Designing an antibody against replication factor A protein 3

How can an antibody grip a surface where acidic and basic side chains sit side by side, glycines leave the backbone exposed, and hydrophobic groups are scattered among polar ones? That is the problem posed by this site on replication factor A protein 3 from Agaricomycetes. All the complexes described here are computer models, and the binding outcomes are predictions drawn from them rather than measurements.

Target sequence: MTEHISTRVNSHRLAAYIGRTVRLVGKTLKIQGDTAIVEASDGGQVEIRLPKDPPLTGTYNEIIGNVIDGSTVKMLMCIDLGSDLDMKLVDDMVELTHDPKFHEKMFT

Starting antibody variable domains: VH: QVQLQESGPGLVKPSETLSLTCTVSGFSVSSYAVHWVRQAPGKGLEWLGVIRYAGKTNYNTPFTSRLTISVDTSKNQFSLKLSSVTAADTAVYYCARGTAVEIDHWGQGTLVTVSS VL: EIVLTQSPDFQSVTPKEKVTITCRASQSVSGNLHWYQQKPDQSPKLLIKHKSTLESGIPSRFSGSGSGTDFTLTINSLEAEDAATYYCQQSTLFLSTFGQGTKLEIK

Predicted structure:
Amino acid sequence: MTEHISTRVNSHRLAAYIGRTVRLVGKTLKIQGDTAIVEASDGGQVEIRLPKDPPLTGTYNEIIGNVIDGSTVKMLMCIDLGSDLDMKLVDDMVELTHDPKFHEKMFT
Amino acid sequence: QVQLQESGPGLVKPSETLSLTCTVSGFSVSSYAVHWVRQAPGKGLEWLGVIRYAGKTNYNTPFTSRLTISVDTSKNQFSLKLSSVTAADTAVYYCARGTAVEIDHWGQGTLVTVSS
Amino acid sequence: EIVLTQSPDFQSVTPKEKVTITCRASQSVSGNLHWYQQKPDQSPKLLIKHKSTLESGIPSRFSGSGSGTDFTLTINSLEAEDAATYYCQQSTLFLSTFGQGTKLEIK
Repeated sequence: MTEHISTRVNSHRLAAYIGRTVRLVGKTLKIQGDTAIVEASDGGQVEIRLPKDPPLTGTYNEIIGNVIDGSTVKMLMCIDLGSDLDMKLVDDMVELTHDPKFHEKMFT
Repeated sequence: QVQLQESGPGLVKPSETLSLTCTVSGFSVSSYAVHWVRQAPGKGLEWLGVIRYAGKTNYNTPFTSRLTISVDTSKNQFSLKLSSVTAADTAVYYCARGTAVEIDHWGQGTLVTVSS
Repeated sequence: EIVLTQSPDFQSVTPKEKVTITCRASQSVSGNLHWYQQKPDQSPKLLIKHKSTLESGIPSRFSGSGSGTDFTLTINSLEAEDAATYYCQQSTLFLSTFGQGTKLEIK
């Protein structure tokens, strides 16, 4: 099922998932009212529309949300990943899961 | 096919307001951002601003006091208004489609000359 | 304001050669760096988005690389139709700026 929690993306892949639920790892750069800007694992920036609850609390978070457009995600929930995360490693893992050879074997 | 077409007066007097319209087709105005970019004759590209999801705007800092970008979704039209123009505002003005961050389709551009 | 400085401003090149254009940002823009081509009397055209992702329909001789503040557009084997002005664009915090441009001419 394409909407299950195993679909991970970075910023340049968002446009392919408009209207779908994804997992996006991001470093919080700025929070202003009901929005935030995060830096994804590929260094690209994404606007996050924040719900009233839960709050975006970590420095690094895995954001589960609906893709609004190629630069905007509506957050449904997040997982706090702490303050020290190797984003290059995260990005390498994201890109691997989208390799056609590995994607078919890892996600059913 | 994606199309963007700029229109408006080619000549504007100093101190007046430059007003341009961008008519679009071939894409959902709710799923894409529209940028305005200008290019003075013989010069480089200058980003003016973007209008995106839910009508949110971001303006290049020097223009925040003079620039308004808006959308009329019922007409598939985007608008640019630049107040208090001078000769330095003479340029080709482009409207262009993309995400909030990159631009994948450009209009043909329209020359606006600011002169007495 | 984030300033993008391209190098060189101007370069005369021979067909089939490898061409490298650089873009330096005044502060980190991470992966929010995009490249455009503009031929005389034409609108700009997107080549590379998000640092290194090739736009659909762009020849594979174009590639992008870099990180942080230093970025490179490479044309691996220059063709005559590649004579144009090239611009980098950053979009950090949804506030874009363009580099001043690099003009390539064919010898």

Numbering runs sequentially along each chain, and antibody residues are labelled heavy-chain or light-chain. Each candidate is compared with its parent, the best design so far.

1. Q: Is predicted binding worse or better with heavy-chain T99→H + light-chain N32→H? A: Far worse. In the parent, heavy-chain T99 in CDR-H3 rests on target G70, while light-chain N32 in CDR-L1 hydrogen-bonds to the backbone of target G43 and Q45. Rings may fit poorly so near the target backbone, but the candidate cannot be placed reliably, and the two mutations' effects are not separated here.

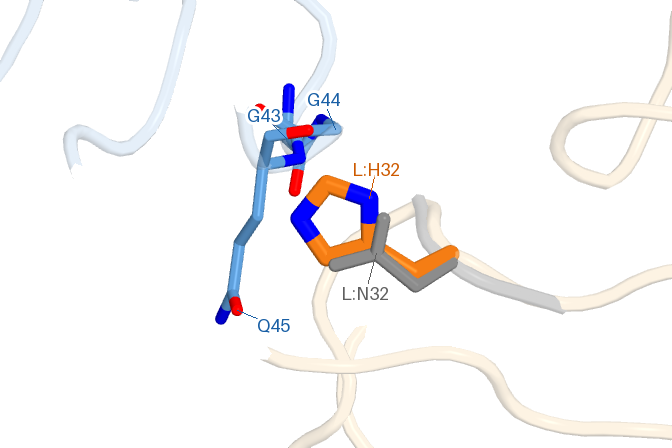
Light-chain N32→H overlaid on the parent's pose near target G43, G44 and Q45, with the old side chain gray, the new one orange and target residues blue. Only one of the repeated predictions is pictured each time, with dashes for its possible hydrogen bonds; the description keeps to bonds found in a majority of the models.

2. Q: Would heavy-chain R52→T + light-chain V29→R leave binding unaffected? A: No, it is predicted to drop sharply. Heavy-chain R52 in CDR-H2 forms a salt bridge with target E47, which neutral threonine cannot replace. Light-chain V29 in CDR-L1 has no stable target contact, though it may support its loop. No dependable binding position emerges, and either mutation could be responsible.

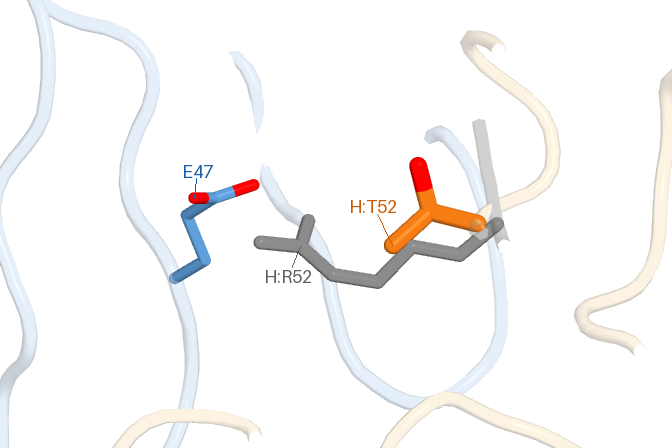
Heavy-chain R52→T overlaid on the parent's pose beside target E47.

3. Q: Does heavy-chain R52→K + light-chain F94→W outperform the parent? A: No, its predicted binding is far weaker. Lysine keeps the charge facing target E47 but has less reach, while tryptophan enlarges a CDR-L3 ring that lies against target Q45, V46 and E47. Even conservative substitutions may upset a close fit, although this model is too uncertain to show how.

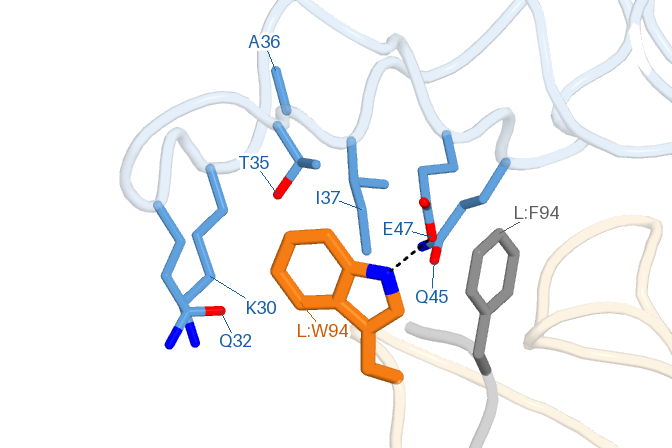
Light-chain F94→W with nearby target residues, including I37, Q45 and E47.

4. Q: Could you say whether light-chain T53→H is favourable for binding? A: Yes, it is predicted to be. Threonine at this CDR-L2 position only grazes target H12, whereas histidine packs against it, plausibly because a ring offers a broader surface. Heavy-chain S31 also gains contact with target I18. This candidate becomes the parent.

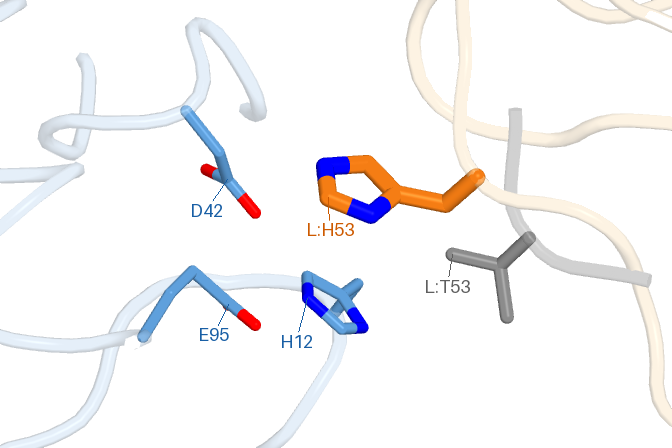
Light-chain T53→H with target H12, D42 and E95.

5. Q: Does light-chain S91→L make predicted binding worse or better? A: Worse. Serine and leucine both make only marginal contact with target Q45 from this CDR-L3 position, so the extra hydrophobic bulk buys no new packing. The contacts do not explain the decline.

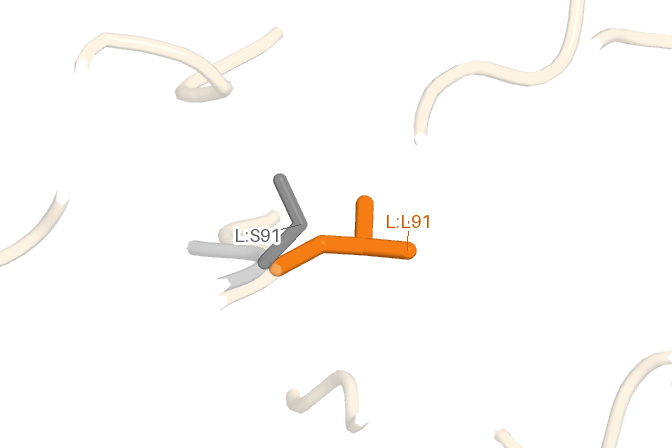
Light-chain S91→L, with no target residue close enough to draw.

6. Q: Is it true that heavy-chain T99→H alone leaves binding unaffected? A: No, predicted binding falls steeply. Histidine packs against target A15 instead of G70, and neighbouring heavy-chain A100 loses its backbone hydrogen bond to target S71. The larger side chain probably unseats the tip of CDR-H3, which may also have contributed to the first candidate's result.

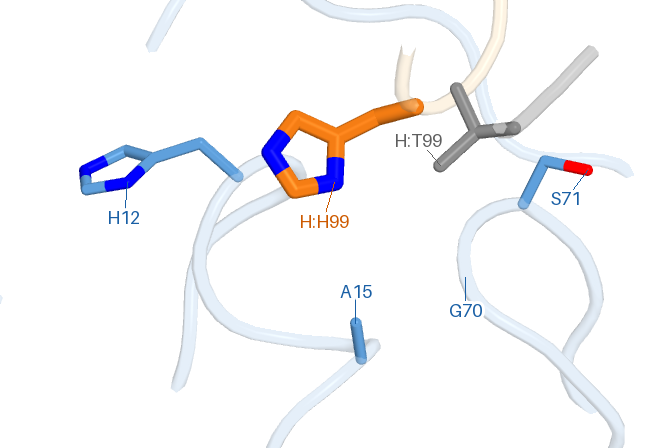
Heavy-chain T99→H with target H12, A15, G70 and S71.

7. Q: Is it fair to say that light-chain H53→T + light-chain T92→Y outperforms the parent? A: No, it is predicted to underperform. Tyrosine in CDR-L3 turns a glancing contact with target Q45 into packing, and the restored threonine still lies against target H12. Candidate 4 suggests that giving up histidine has a cost, but the tyrosine's own effect is unknown.

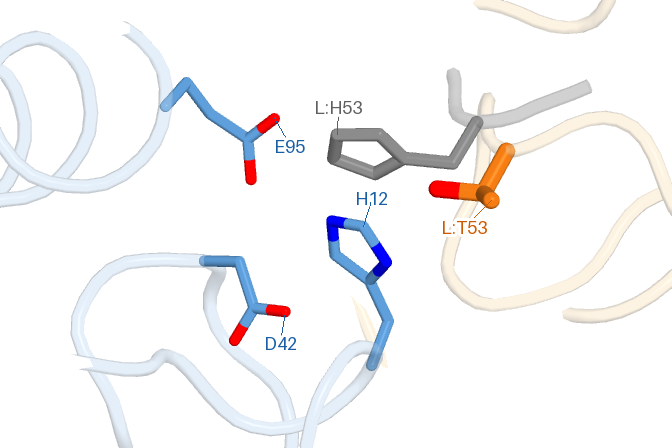
Light-chain H53→T with target H12, D42 and E95.

8. Q: Is heavy-chain K56→W a favourable mutation? A: No, the prediction is unfavourable. This CDR-H2 lysine joins heavy-chain R52 in pairing with target E47. Tryptophan gives up that salt bridge and merely brushes target R49, suggesting that charge is worth more here than a large aromatic surface.

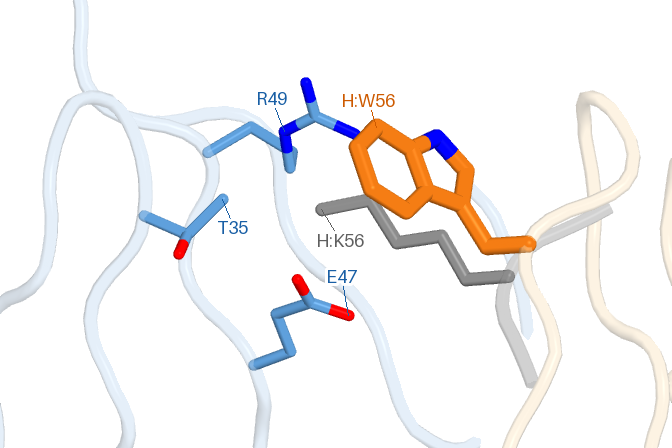
Heavy-chain K56→W with target T35, E47 and R49.

9. Q: Is modelled binding worse or better with heavy-chain Y53→I? A: Worse. The CDR-H2 tyrosine spans target R49, I68 and T72, while isoleucine reaches only I68. Heavy-chain S31 also loses contact with target I18. A new salt bridge from heavy-chain K56 to target D34 and packing of heavy-chain V101 against target S71 apparently do not compensate.

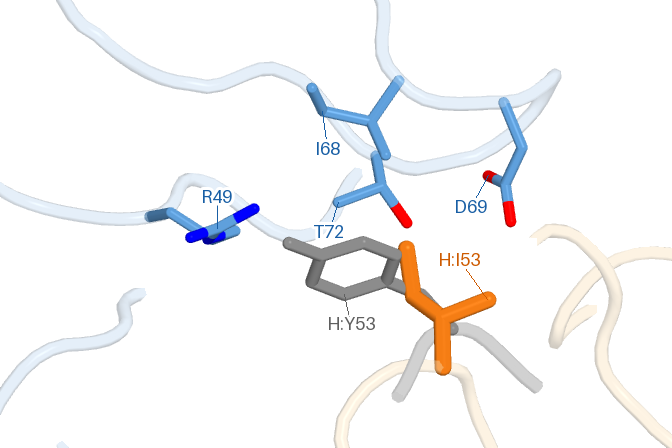
Heavy-chain Y53→I with target R49, I68, D69 and T72.

10. Q: Would binding stay the same with heavy-chain T99→V + light-chain F94→N? A: No, a large drop is predicted. Valine keeps threonine's shape beside target G70 but lacks its hydroxyl. Asparagine removes a ring that covers target I37, Q45, V46 and E47 in the parent. Either loss could matter, and the candidate has no trustworthy binding arrangement to inspect.

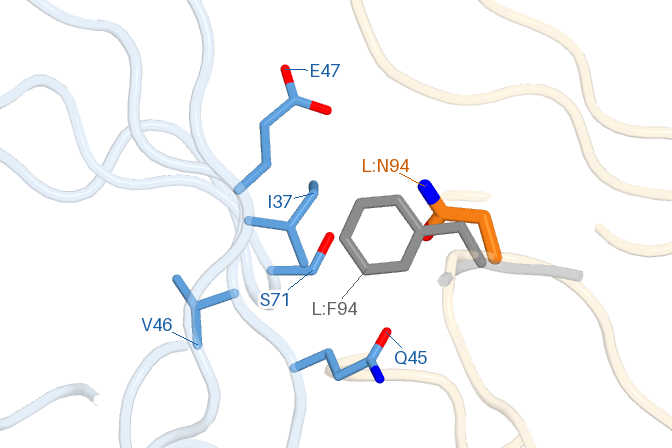
Light-chain F94→N with target I37, Q45, V46, E47 and S71.

11. Q: Does light-chain F94→K outdo the parent? A: No, it is predicted to bind less well. Lysine makes no lasting target contact in place of the ring's broad packing. Heavy-chain Y53 gains a hydrogen bond to target E47, and light-chain L93 settles against target Q45 and V46, but these seem insufficient to replace a flat hydrophobic face on the strand.

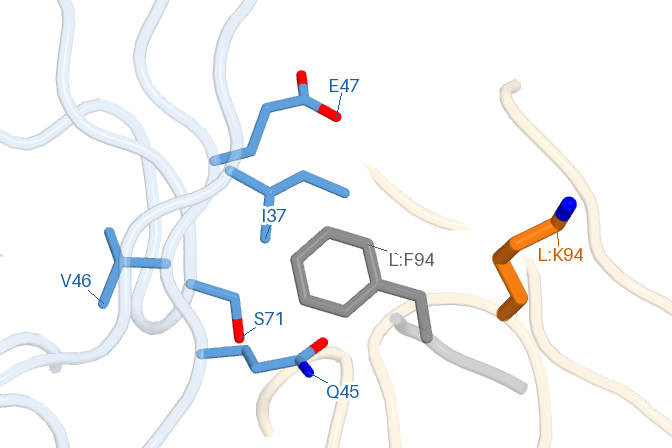
Light-chain F94→K with target I37, Q45, V46, E47 and S71.

12. Q: Would you call light-chain G31→N favourable for binding? A: No, it is computed to be unfavourable. The CDR-L1 glycine skims target D42, G43 and G44. Asparagine packs against G43, and light-chain H50 gains contact with target G44. These additions do not explain the loss; perhaps the loop benefits from glycine's backbone freedom.

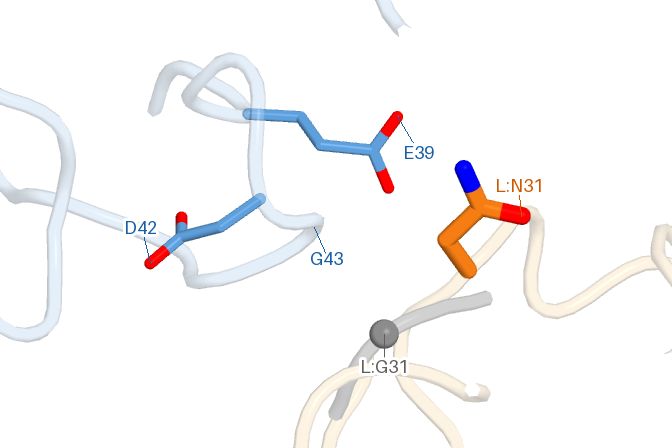
Light-chain G31→N with target E39, D42 and G43.

13. Q: Is expected binding worse or better with light-chain G31→H? A: Worse. Histidine also presses against target G43, and light-chain N32 loses its hydrogen bond to the backbone of target Q45. Together, the two glycine substitutions suggest that a sizeable side chain hinders the close approach of these loops.

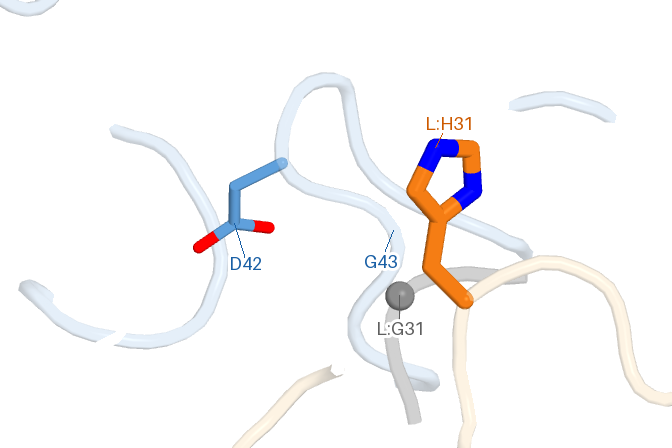
Light-chain G31→H with target D42 and G43.

14. Q: Is it true that heavy-chain V101→G makes no difference to binding? A: No, predicted binding is much weaker. The valine hardly reaches target Q45, and glycine has no stable contact. Yet heavy-chain T99 leaves target G70, and heavy-chain A100 loses its hydrogen bond to target S71, while contacts appear elsewhere with target S11, A15 and D42. Valine probably holds CDR-H3 in shape for its neighbours.

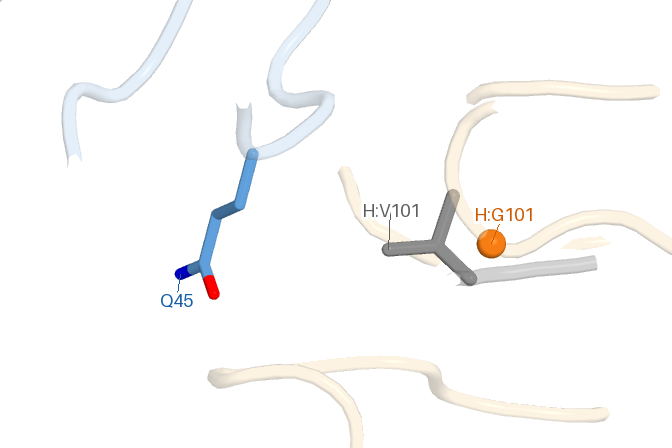
Heavy-chain V101→G beside target Q45.

15. Q: Can we say that heavy-chain Y53→R outperforms the parent? A: No, it is predicted to fall far behind. Arginine retains packing with target R49, I68 and T72 and adds a salt bridge to target E47. However, it also brings positive charge close to target R49, and that repulsion may outweigh the new attraction.

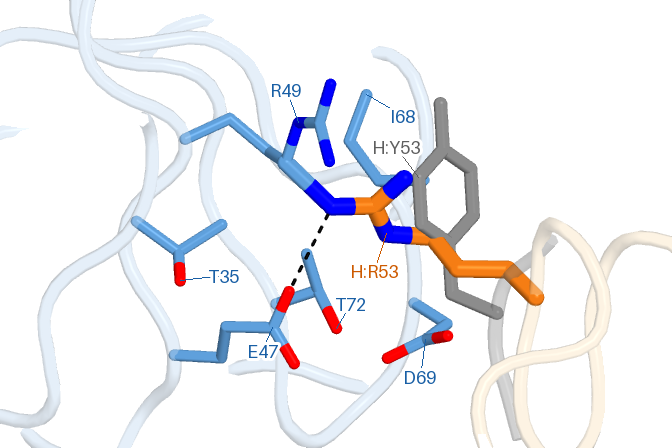
Heavy-chain Y53→R with nearby target residues, including E47, R49, I68 and T72.

16. Q: Is light-chain N32→S + light-chain H50→T favourable for binding? A: Yes, the prediction favours it. Serine keeps the hydrogen bond to the backbone of target G43 but lets go of target Q45. In CDR-L2, threonine packs against target D42, whereas histidine met target H12. Smaller polar side chains may sit more comfortably here, though neither mutation can take the credit alone. Both pass into the new parent.

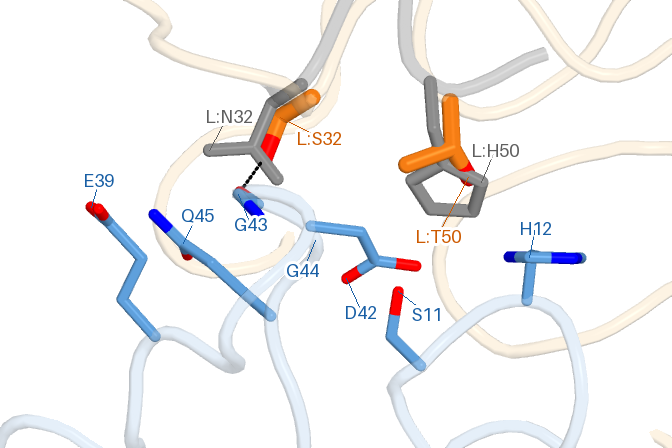
Light-chain N32→S + light-chain H50→T with nearby target residues, including H12, D42, G43 and Q45.

17. Q: Does heavy-chain K56→D + heavy-chain T99→L make predicted binding worse or better? A: Far worse. Aspartate reverses the charge that pairs with target E47, and leucine adds bulk where threonine meets target G70. Repulsion and crowding are both plausible, but the candidate finds no convincing position on the target, so the cause remains open.

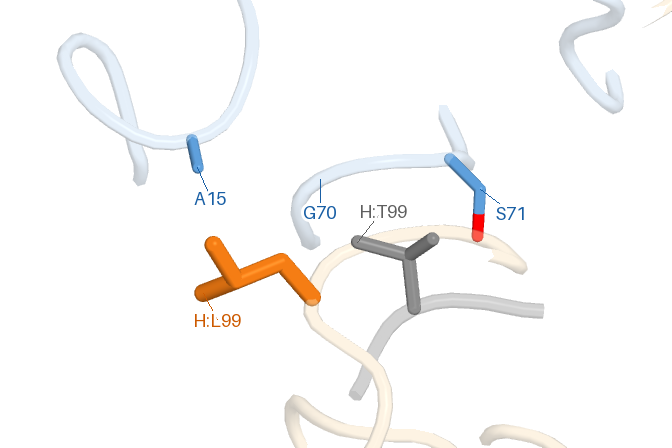
Heavy-chain T99→L overlaid on the parent's pose near target A15, G70 and S71.

18. Q: Would light-chain L93→F leave binding unaffected? A: No, it is predicted to rise. The CDR-L3 leucine touches target I37 and hydrogen-bonds through its backbone to target Q45. Phenylalanine keeps both interactions and extends the packing to target L29, K30 and Q45. The ring probably covers more nonpolar surface, including the carbon stems of the polar side chains. This mutation is kept.

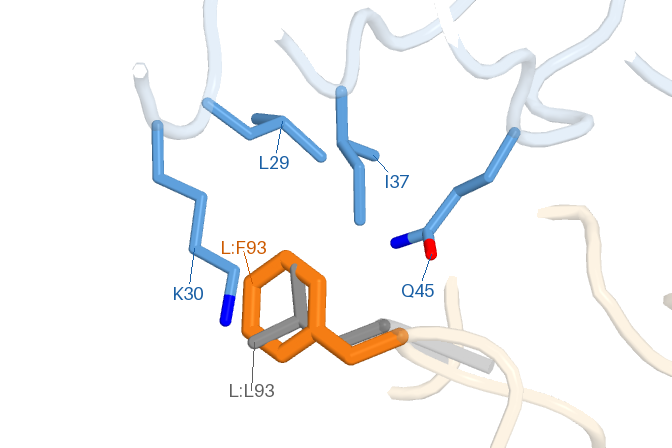
Light-chain L93→F with target L29, K30, I37 and Q45.

Candidate 18 is the best design overall, with far better predicted binding than the start and a confidently modelled interface. It carries light-chain N32→S + H50→T + T53→H + L93→F, and its heavy chain is unchanged.

Final sequences: VH: QVQLQESGPGLVKPSETLSLTCTVSGFSVSSYAVHWVRQAPGKGLEWLGVIRYAGKTNYNTPFTSRLTISVDTSKNQFSLKLSSVTAADTAVYYCARGTAVEIDHWGQGTLVTVSS VL: EIVLTQSPDFQSVTPKEKVTITCRASQSVSGSLHWYQQKPDQSPKLLIKTKSHLESGIPSRFSGSGSGTDFTLTINSLEAEDAATYYCQQSTFFLSTFGQGTKLEIK

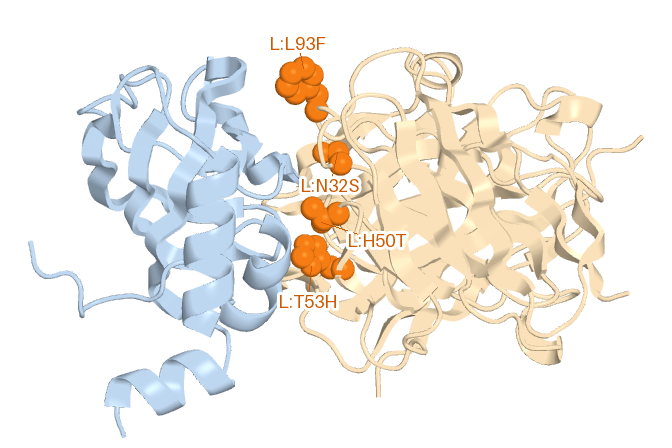
The whole final complex, with the target pale blue, the antibody pale orange and side chains that differ from the start as orange spheres.

What does this target want from a binder? On the heavy chain, the predictions favour positive R52 and K56 facing target E47, with a neutral aromatic Y53 across target R49 and I68. They also favour keeping compact heavy-chain T99 against target G70 and the backbone of heavy-chain A100 bonded to target S71, apparently supported by heavy-chain V101.

On the light chain, they favour phenylalanines at 93 and 94 over the target's strands, and histidine at 53 against target H12. Around target D42 and G43, small residues fare best: light-chain G31, together with light-chain S32 and T50, which are tested only as a pair.

The predictions argue against removing the charges paired with target E47, placing arginine beside target R49, or exchanging the ring of light-chain F94 for a charged side chain. They also discourage extra bulk at heavy-chain 99 or light-chain 31 and 91, and glycine at heavy-chain 101. An added contact appears most useful when it leaves the surrounding loop shape and charge pairing intact.